Minibinder variants against MsrA

The target is bacterial peptide methionine sulfoxide reductase MsrA.

Target sequence: MTETQDEARDGAGTTETATFGAGCFWKPESAFKQLEGVVETAVGYEGGTVENPSYEQVCSGTTGHAEVCEVSYDPERISYEQLLDRFWRLHDATQVDRQGPDVGTQYRSVIFAHTPQQAELAEAAREREQGRVKAPIATSIEPAQTFWRAEEYHQCYLENRQSPAQMLRELIGR

Starting minibinder sequence: SLEELAERLLDDPDGMERQLRSMTPSEQLALFVAFLQARPRERGEEGDREAHELAEDLLFIFRAAIDDGDFDAMRALYVAA

Here is the predicted structure of the unmutated complex.
């Protein structure tokens, strides 16, 4: 009796999840969404102690949460290592608790590993990236925790953006 | 209060913009967060969810205005808050 159907899982078995923090989560989501093999993205908050955090709470810098992008991908079309390659090019991983002009622990460089294999690959990639930069890599690699999905208006922001004036008009004109 | 924000804008409309321009994006955002948190409203467990959700929406749009360098929108957001 063969259980061959298990090695070729259906759609539920063909995607994996990766989670990255690299500053304000708008830009990372757009960058990952552009990659072939990425099936879905979501932005949110992870790694802190406040449950059900709001954007206002996270912006205060006191929750311990990072802004993160959760990436669902097809491992037969794109590898976790290719996601890591994109991650390193996406931001300055040597900055501590900030990314460019965005200062705060919510903007830290972080990889939330969903499996021991992801943690091993992330650690190896960080060591290789350290060889490419002079300053110490600040990226932490941590076990994945609860992902708190951010408010819907944050999702796919760069793909759906309107001007601030348009957004304000819709908000108060409704 | 909207009146306090309006008075600051009216008293020295160029002064508010000059102050914001002298700040980093993170400082600009932190100032608006502090302004929203200082708005007179109750913060109990059963607090007004509608007021909280409005503050969340305004903060999101303010972040977008920061990214665009849109000081007119930033000022409008202070007035709306």
């Amino acid at each position: 009796m063969t259980e061959t159907q298990d090695e070729a899982r259906d759609g539920a078995g063909t995607t994996e999840t990766a989670t990255f923090g690299a500053g304000c989560f708008w830009k990372p989501e757009s960058a990952f969404k552009q990659l072939e093999g990425v099936v879905e993205t979501a932005v949110g908050y992870e790694g802190g102690t406040v449950e059900n955090p709001s954007y206002e709470q996270v912006c205060s810098g006191t929750t311990g949460h990072a802004e993160v992008c959760e990436v669902s991908y097809d491992p037969e079309r794109i590898s976790y290592e290719q996601l890591l390659d994109r991650f390193w090019r996406l931001h300055d991983a040597t900055q501590v608790d900030r990314q460019g002009p965005d200062v705060g622990t919510q903007y830290r460089s972080v990889i939330f590993a969903h499996t021991p294999q992801q943690a091993e690959l992330a650690e190896a990639a960080r060591e290789r990236e350290q060889g490419r930069v002079k300053a110490p890599i600040a990226t932490s690699i941590e076990p994945a925790q609860t992902f708190w999905r951010a408010e819907e208006y944050h999702q796919c922001y760069l793909e759906n953006r309107q001007s601030p004036a348009q957004m304000l008009r819709e908000l108060i004109g409704r | 209060s909207l009146e306090e924000l309006a008075e600051r804008l009216l008293d020295d409309p160029d002064g508010m913009e000059r102050q914001l321009r002298s700040m980093t994006p993170s400082e600009q955002l932190a100032l608006f967060v502090a302004f929203l948190q200082a708005r007179p409203r109750e913060r109990g467990e059963e607090g007004d969810r509608e007021a909280h959700e409005l503050a969340e929406d305004l903060l999101f749009i303010f972040r977008a205005a920061i990214d665009d360098g849109d000081f007119d929108a930033m000022r409008a957001l202070y007035v709306a808050a």

All structures here are computer models, and effects on binding are predicted from them rather than measured.

1. The starting design serves as the reference, meaning the best design so far, on which each candidate is built. The first candidate has tyrosine in place of His52, a helix 4 residue that only grazes target Ser54 and Glu56. It ranks far worse, and no reliable model of the complex emerges. The larger ring may be hard to accommodate, but the histidine's faint contacts do not explain so large a drop.

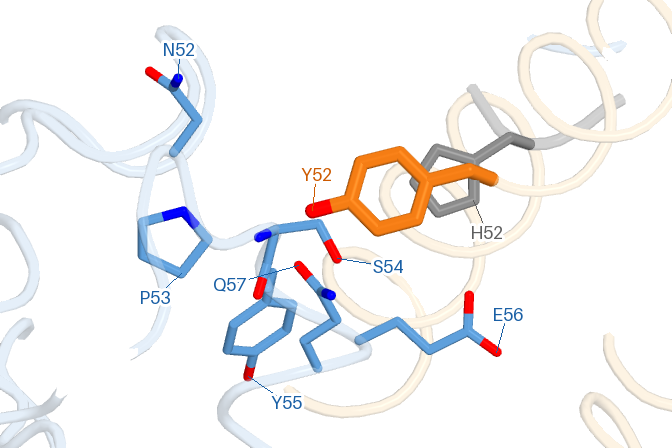
Tyrosine (orange) in place of His52 (gray), overlaid on the reference pose, with target residues Asn52 through Gln57 in blue. In every panel, a dashed line is a polar contact in that particular model; the text follows the consensus of the predictions, so the two can differ.

2. Tyrosine goes in place of Pro25, which sits in helix 3 and rests against target Pro101. This candidate ranks far below the reference and cannot be placed on the target with confidence. Proline is compact and often suits the start of a helix, so the substitution may disturb both the local backbone and the fit against the target loop.

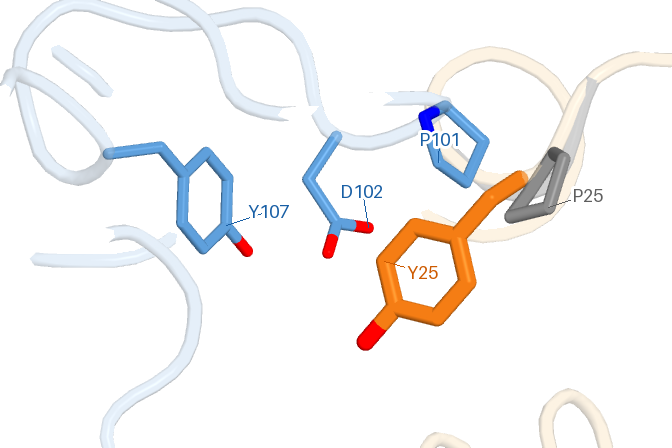
Tyrosine in place of Pro25, overlaid on the reference pose beside target Pro101, Asp102 and Tyr107.

3. Helix 4 takes isoleucine in place of Leu54 and tyrosine in place of Glu56. The leucine touches target Leu171. The glutamate hydrogen-bonds to target Ser54 and the backbone of target Tyr55 and Glu56, while lying near the like charges of target Glu56 and Glu151. The pair ranks far worse, with no dependable pose. Tyrosine may be too bulky for this polar site, and isoleucine favors helices less than leucine, but their effects cannot be separated.

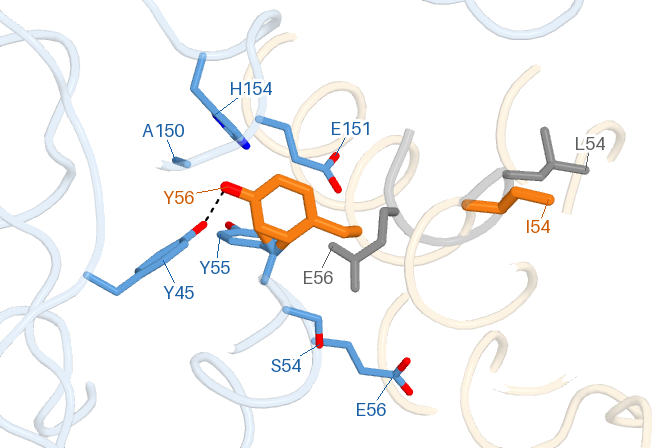
Isoleucine in place of Leu54 and tyrosine in place of binder Glu56, with target residues including Ser54, Tyr55, Glu56 and Glu151.

4. This candidate has arginine in place of Pro40, a helix 3 residue with no lasting target contact. It ranks far better and becomes the reference. Arg40 forms a salt bridge with target Glu56, although the one between binder Asp68 and target Arg161 is lost. The new charge pair probably accounts for the gain, and removing a proline may also ease the helix.

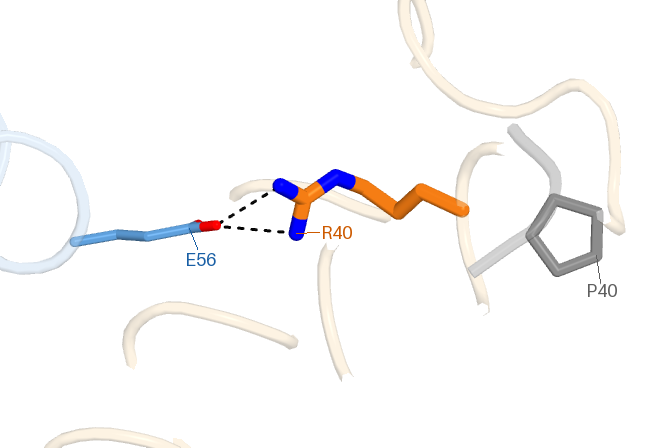
Arginine in place of Pro40, with target Glu56.

5. In helix 5, tryptophan stands in place of Ala76, which just brushes target Leu168. The result ranks worse, so alanine stays. Despite its size, tryptophan makes no more of the Leu168 contact, while binder Asp68 regains its salt bridge with target Arg161. These contacts leave the decline unexplained, though a large ring with little to cover it may carry a cost.

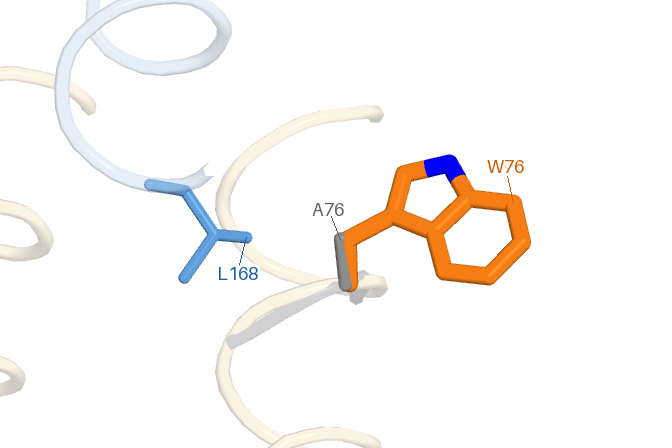
Tryptophan in place of Ala76, with target Leu168.

6. Alanine in place of Arg40 is combined with glutamate in place of Ala76. The arginine pairs with target Glu56, and Ala76 lies at the edge of target Leu168. The candidate ranks far worse and has no trustworthy pose. Losing the salt bridge is a plausible cause in light of candidate 4, but a new charge beside a hydrophobic target residue could also contribute.

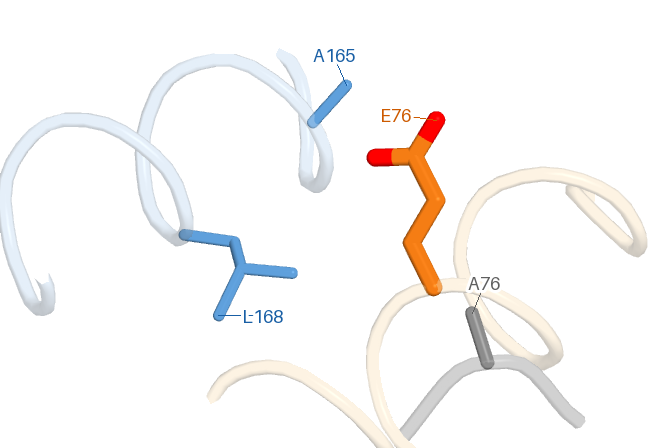
Glutamate in place of Ala76, with target Ala165 and Leu168.

7. The substitutions are tryptophan in place of Phe60 and histidine in place of Arg63, both in helix 4. Phe60 nestles among target Trp26, Tyr153, His154, Tyr157 and Met167. Arg63 lies against target Cys24 and Trp26, with a salt bridge to Asp102 and a hydrogen bond to Tyr107. Together the substitutions rank far worse. Trp60 touches target Tyr55, Tyr153 and His154 but loses the other partners. His63 meets target Trp26 and Tyr107 and hydrogen-bonds to Tyr55, without the salt bridge. Binder Ser26 and Glu56 also lose hydrogen bonds to the target. A poorer aromatic fit and the missing charge may both matter.

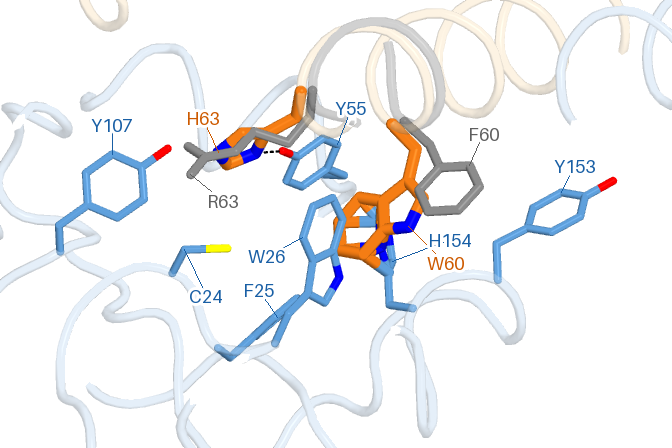
Tryptophan in place of Phe60 and histidine in place of Arg63, with target residues including Trp26, Tyr55, Tyr107, Tyr153 and His154.

8. Methionine goes in place of both Leu58, which contacts target Leu171 from helix 4, and Asp70, a loop residue that skims target Pro164. Against the reference this ranks far worse, and its position on the target is uncertain. Flexible methionine may fit less snugly than leucine, or the loop may need its aspartate. Neither substitution is tested alone.

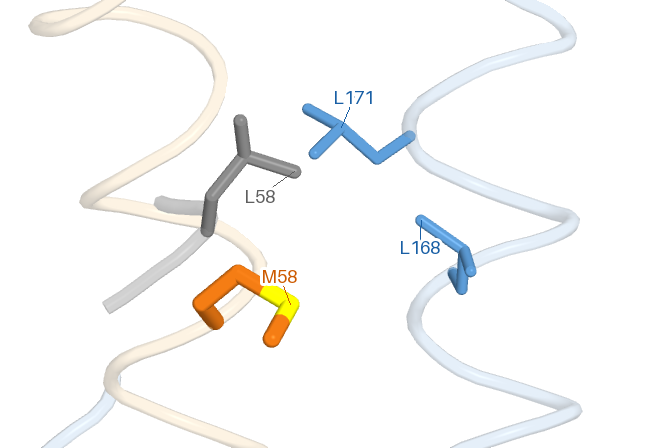
Methionine in place of Leu58, overlaid on the reference pose near target Leu168 and Leu171.

9. Helix 4 receives serine in place of Glu56 and glutamate in place of Asp57. Binder Glu56 lies along target Ser54, Tyr55 and Glu56 and hydrogen-bonds there, close to the negative charges of target Glu56 and Glu151. Asp57 touches target Leu171. The candidate ranks better, and both substitutions join Arg40 in the reference. Ser56 keeps hydrogen bonds to the target Glu56 backbone and, through its own backbone, to target Tyr153. Glu57 retains Leu171, adds contact and a backbone hydrogen bond with target Tyr153, and forms a salt bridge with target Arg174. Elsewhere, binder Phe60 gains target Tyr55, while binder Leu29 leaves target Cys59 and Arg63 loses its bond to target Tyr107. Reduced repulsion and the longer acid's reach are both plausible reasons, and neither can take sole credit.

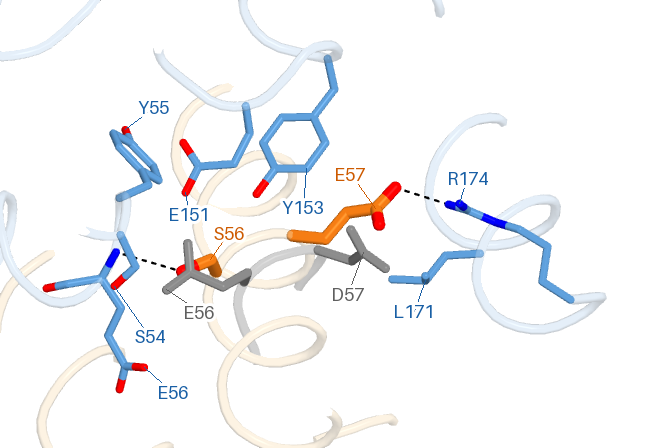
Serine in place of binder Glu56 and glutamate in place of Asp57, with target residues including Glu56, Glu151, Tyr153, Leu171 and Arg174.

10. Valine stands in place of Leu77, which leans on target Leu168 from helix 5. This ranks better, and Val77 is carried forward. The shorter side chain hardly reaches Leu168, and binder Arg63 recovers its hydrogen bond to target Tyr107. Since local contact shrinks, the benefit may be indirect, with a smaller residue letting the binder settle more favorably.

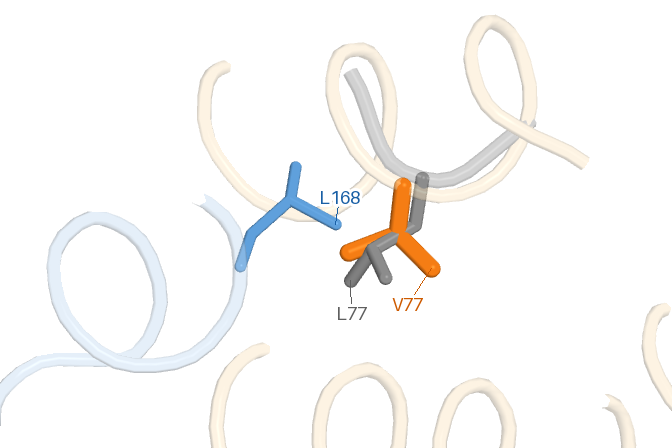
Valine in place of Leu77, with target Leu168.

11. Here serine is in place of Ala76, whose contact with target Leu168 is marginal. The ranking is about the same, and the reference is kept. Serine is equally peripheral, although binder Ala80 now meets Leu168. A small polar group seems to be tolerated at this edge of the interface.

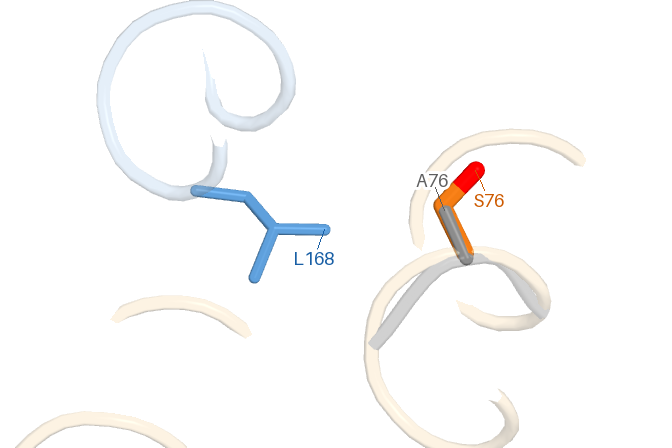
Serine in place of Ala76, with target Leu168.

12. This candidate carries phenylalanine in place of Ser26 and tryptophan in place of Val77. Ser26, in helix 3, sits against target Val103, and Val77 lightly touches target Leu168. It ranks far worse, with no convincing arrangement of the complex. Either aromatic ring could crowd a site that accommodates a small residue, so the cause remains open.

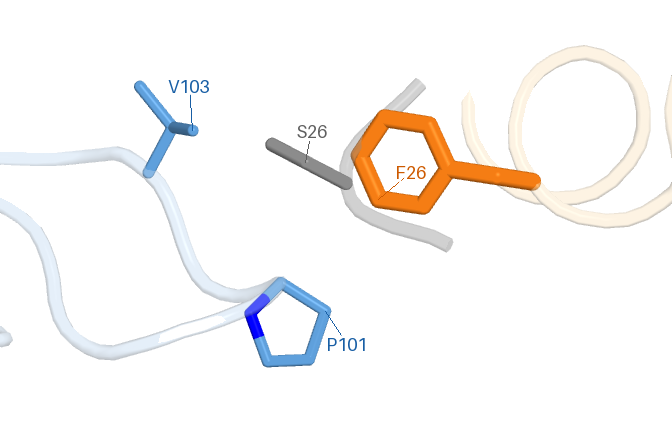
Phenylalanine in place of Ser26, overlaid on the reference pose beside target Pro101 and Val103.

13. Phenylalanine goes in place of Leu59, a helix 4 residue seated against target Tyr55, Glu56 and Cys59. The substitution ranks far worse. The ring keeps Tyr55 and Cys59 but loses Glu56, while binder Asp68 and Val77 gain contact with target Pro164 and Leu168, respectively. These distant shifts suggest that the rigid ring fits the leucine's space poorly and nudges the whole binder.

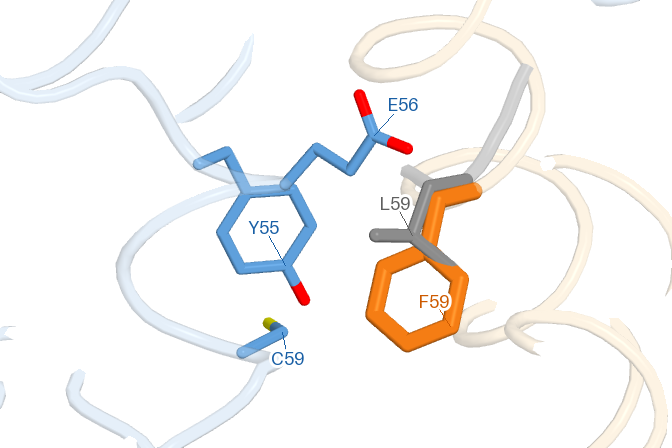
Phenylalanine in place of Leu59, with target Tyr55, Glu56 and Cys59.

14. Valine is put in place of Arg63, which touches target Cys24 and Trp26 and makes polar bonds to target Asp102 and Tyr107. The candidate ranks worse. Val63 contacts target Trp26 and Tyr55, and binder Val33 and Val77 pick up target Ser60 and Leu168, respectively. The added packing apparently cannot replace the salt bridge and hydrogen bond made by arginine's long, charged side chain.

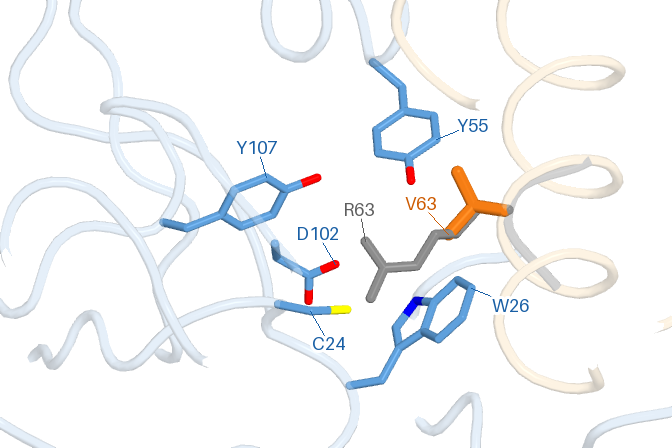
Valine in place of Arg63, with target Cys24, Trp26, Tyr55, Asp102 and Tyr107.

15. Helix 5 has leucine in place of Ala76, again at the fringe of target Leu168. It ranks roughly level with the reference and is not adopted. Leu76 only brushes target Ala165 and Leu168, and binder Ala80 comes into contact with Leu168. The position probably lies too far out for extra hydrophobic surface to help.

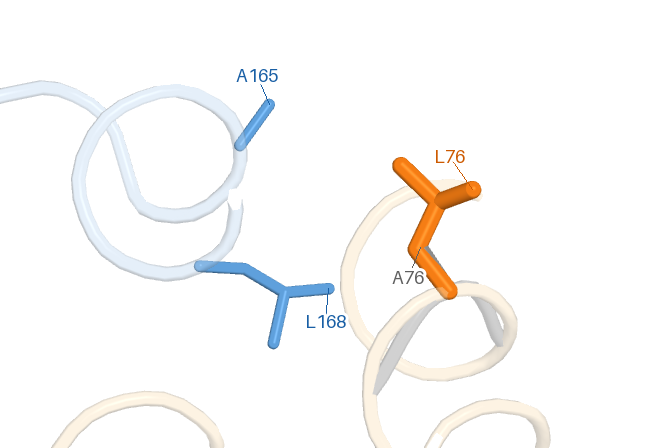
Leucine in place of Ala76, with target Ala165 and Leu168.

16. Glycine in place of Ala76 accompanies tryptophan in place of Val77. Both original residues make only glancing contact with target Leu168. The combination ranks far worse and yields no reliable pose. Glycine may loosen helix 5, and tryptophan may crowd its neighbors. Candidate 12 shares Trp77 and fares similarly, which casts suspicion on it without isolating its effect.

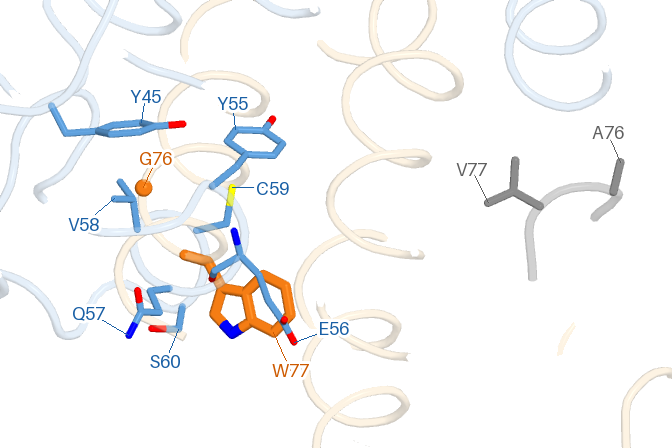
Glycine in place of Ala76 and tryptophan in place of Val77, overlaid on the reference pose, with target Tyr45 and Tyr55 through Ser60.

17. Tyrosine stands in place of Gln37, a helix 3 residue that scarcely reaches target Glu56. The ranking is essentially unchanged, and glutamine stays. Tyrosine makes the same faint contact, suggesting that the ring has room here but little to engage.

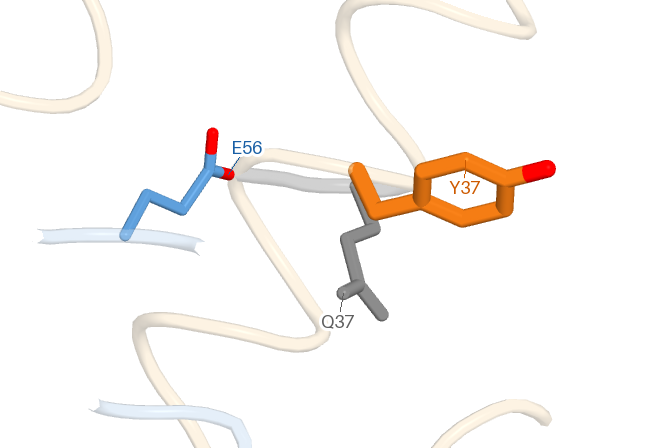
Tyrosine in place of Gln37, with target Glu56.

The best design overall is candidate 10, which ranks far better than the start and has a confidently predicted interface. It carries arginine in place of Pro40, serine in place of Glu56, glutamate in place of Asp57 and valine in place of Leu77.

Final sequence: SLEELAERLLDDPDGMERQLRSMTPSEQLALFVAFLQARRRERGEEGDREAHELASELLFIFRAAIDDGDFDAMRAVYVAA

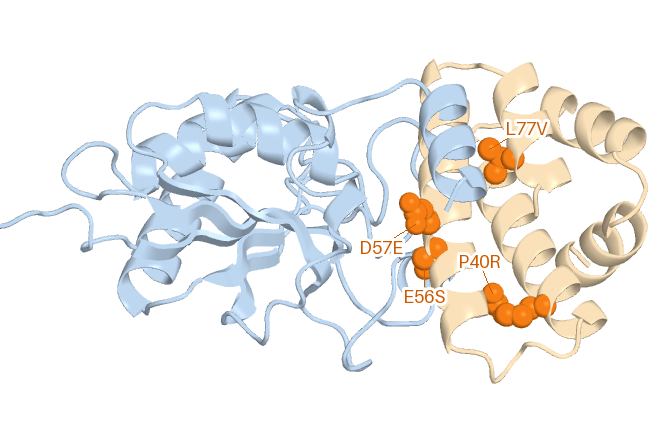
The final complex, with the target in pale blue, the binder in pale orange and the side chains that differ from the start as orange spheres.

The predictions favor an interface carried by a hydrophobic face on binder helix 4. Phenylalanine at 60 sits among target Trp26, Tyr55, Tyr153, His154, Tyr157 and Met167, and leucine at 59 fits against target Tyr55, Glu56 and Cys59. The binder's aliphatic Leu54, Leu58 and Ile61, with small Ala65 and Ala73, cover the target helix from Pro164 to Leu171. Compact binder Pro25 and Ser26 meet the target loop at Pro101 and Val103.

Around that core, the models favor complementary charges: binder Arg40 with target Glu56, binder Arg63 with target Asp102, and binder Glu57 with target Arg174, the last tested only alongside a small, neutral Ser56. Binder Asp68 also pairs with target Arg161, though less consistently. Valine is preferred to leucine at binder position 77, while the substitutions at 37 and 76 bring no predicted gain.

The predictions mainly disfavor added bulk and lost charge pairs. In the binder, tyrosine at 25 or 52, phenylalanine at 59, tryptophan at 76 and valine at 63 each rank worse alone. Aromatic residues at 26, 56 and 77 and tryptophan at 60 also look risky, although that evidence comes only from paired substitutions.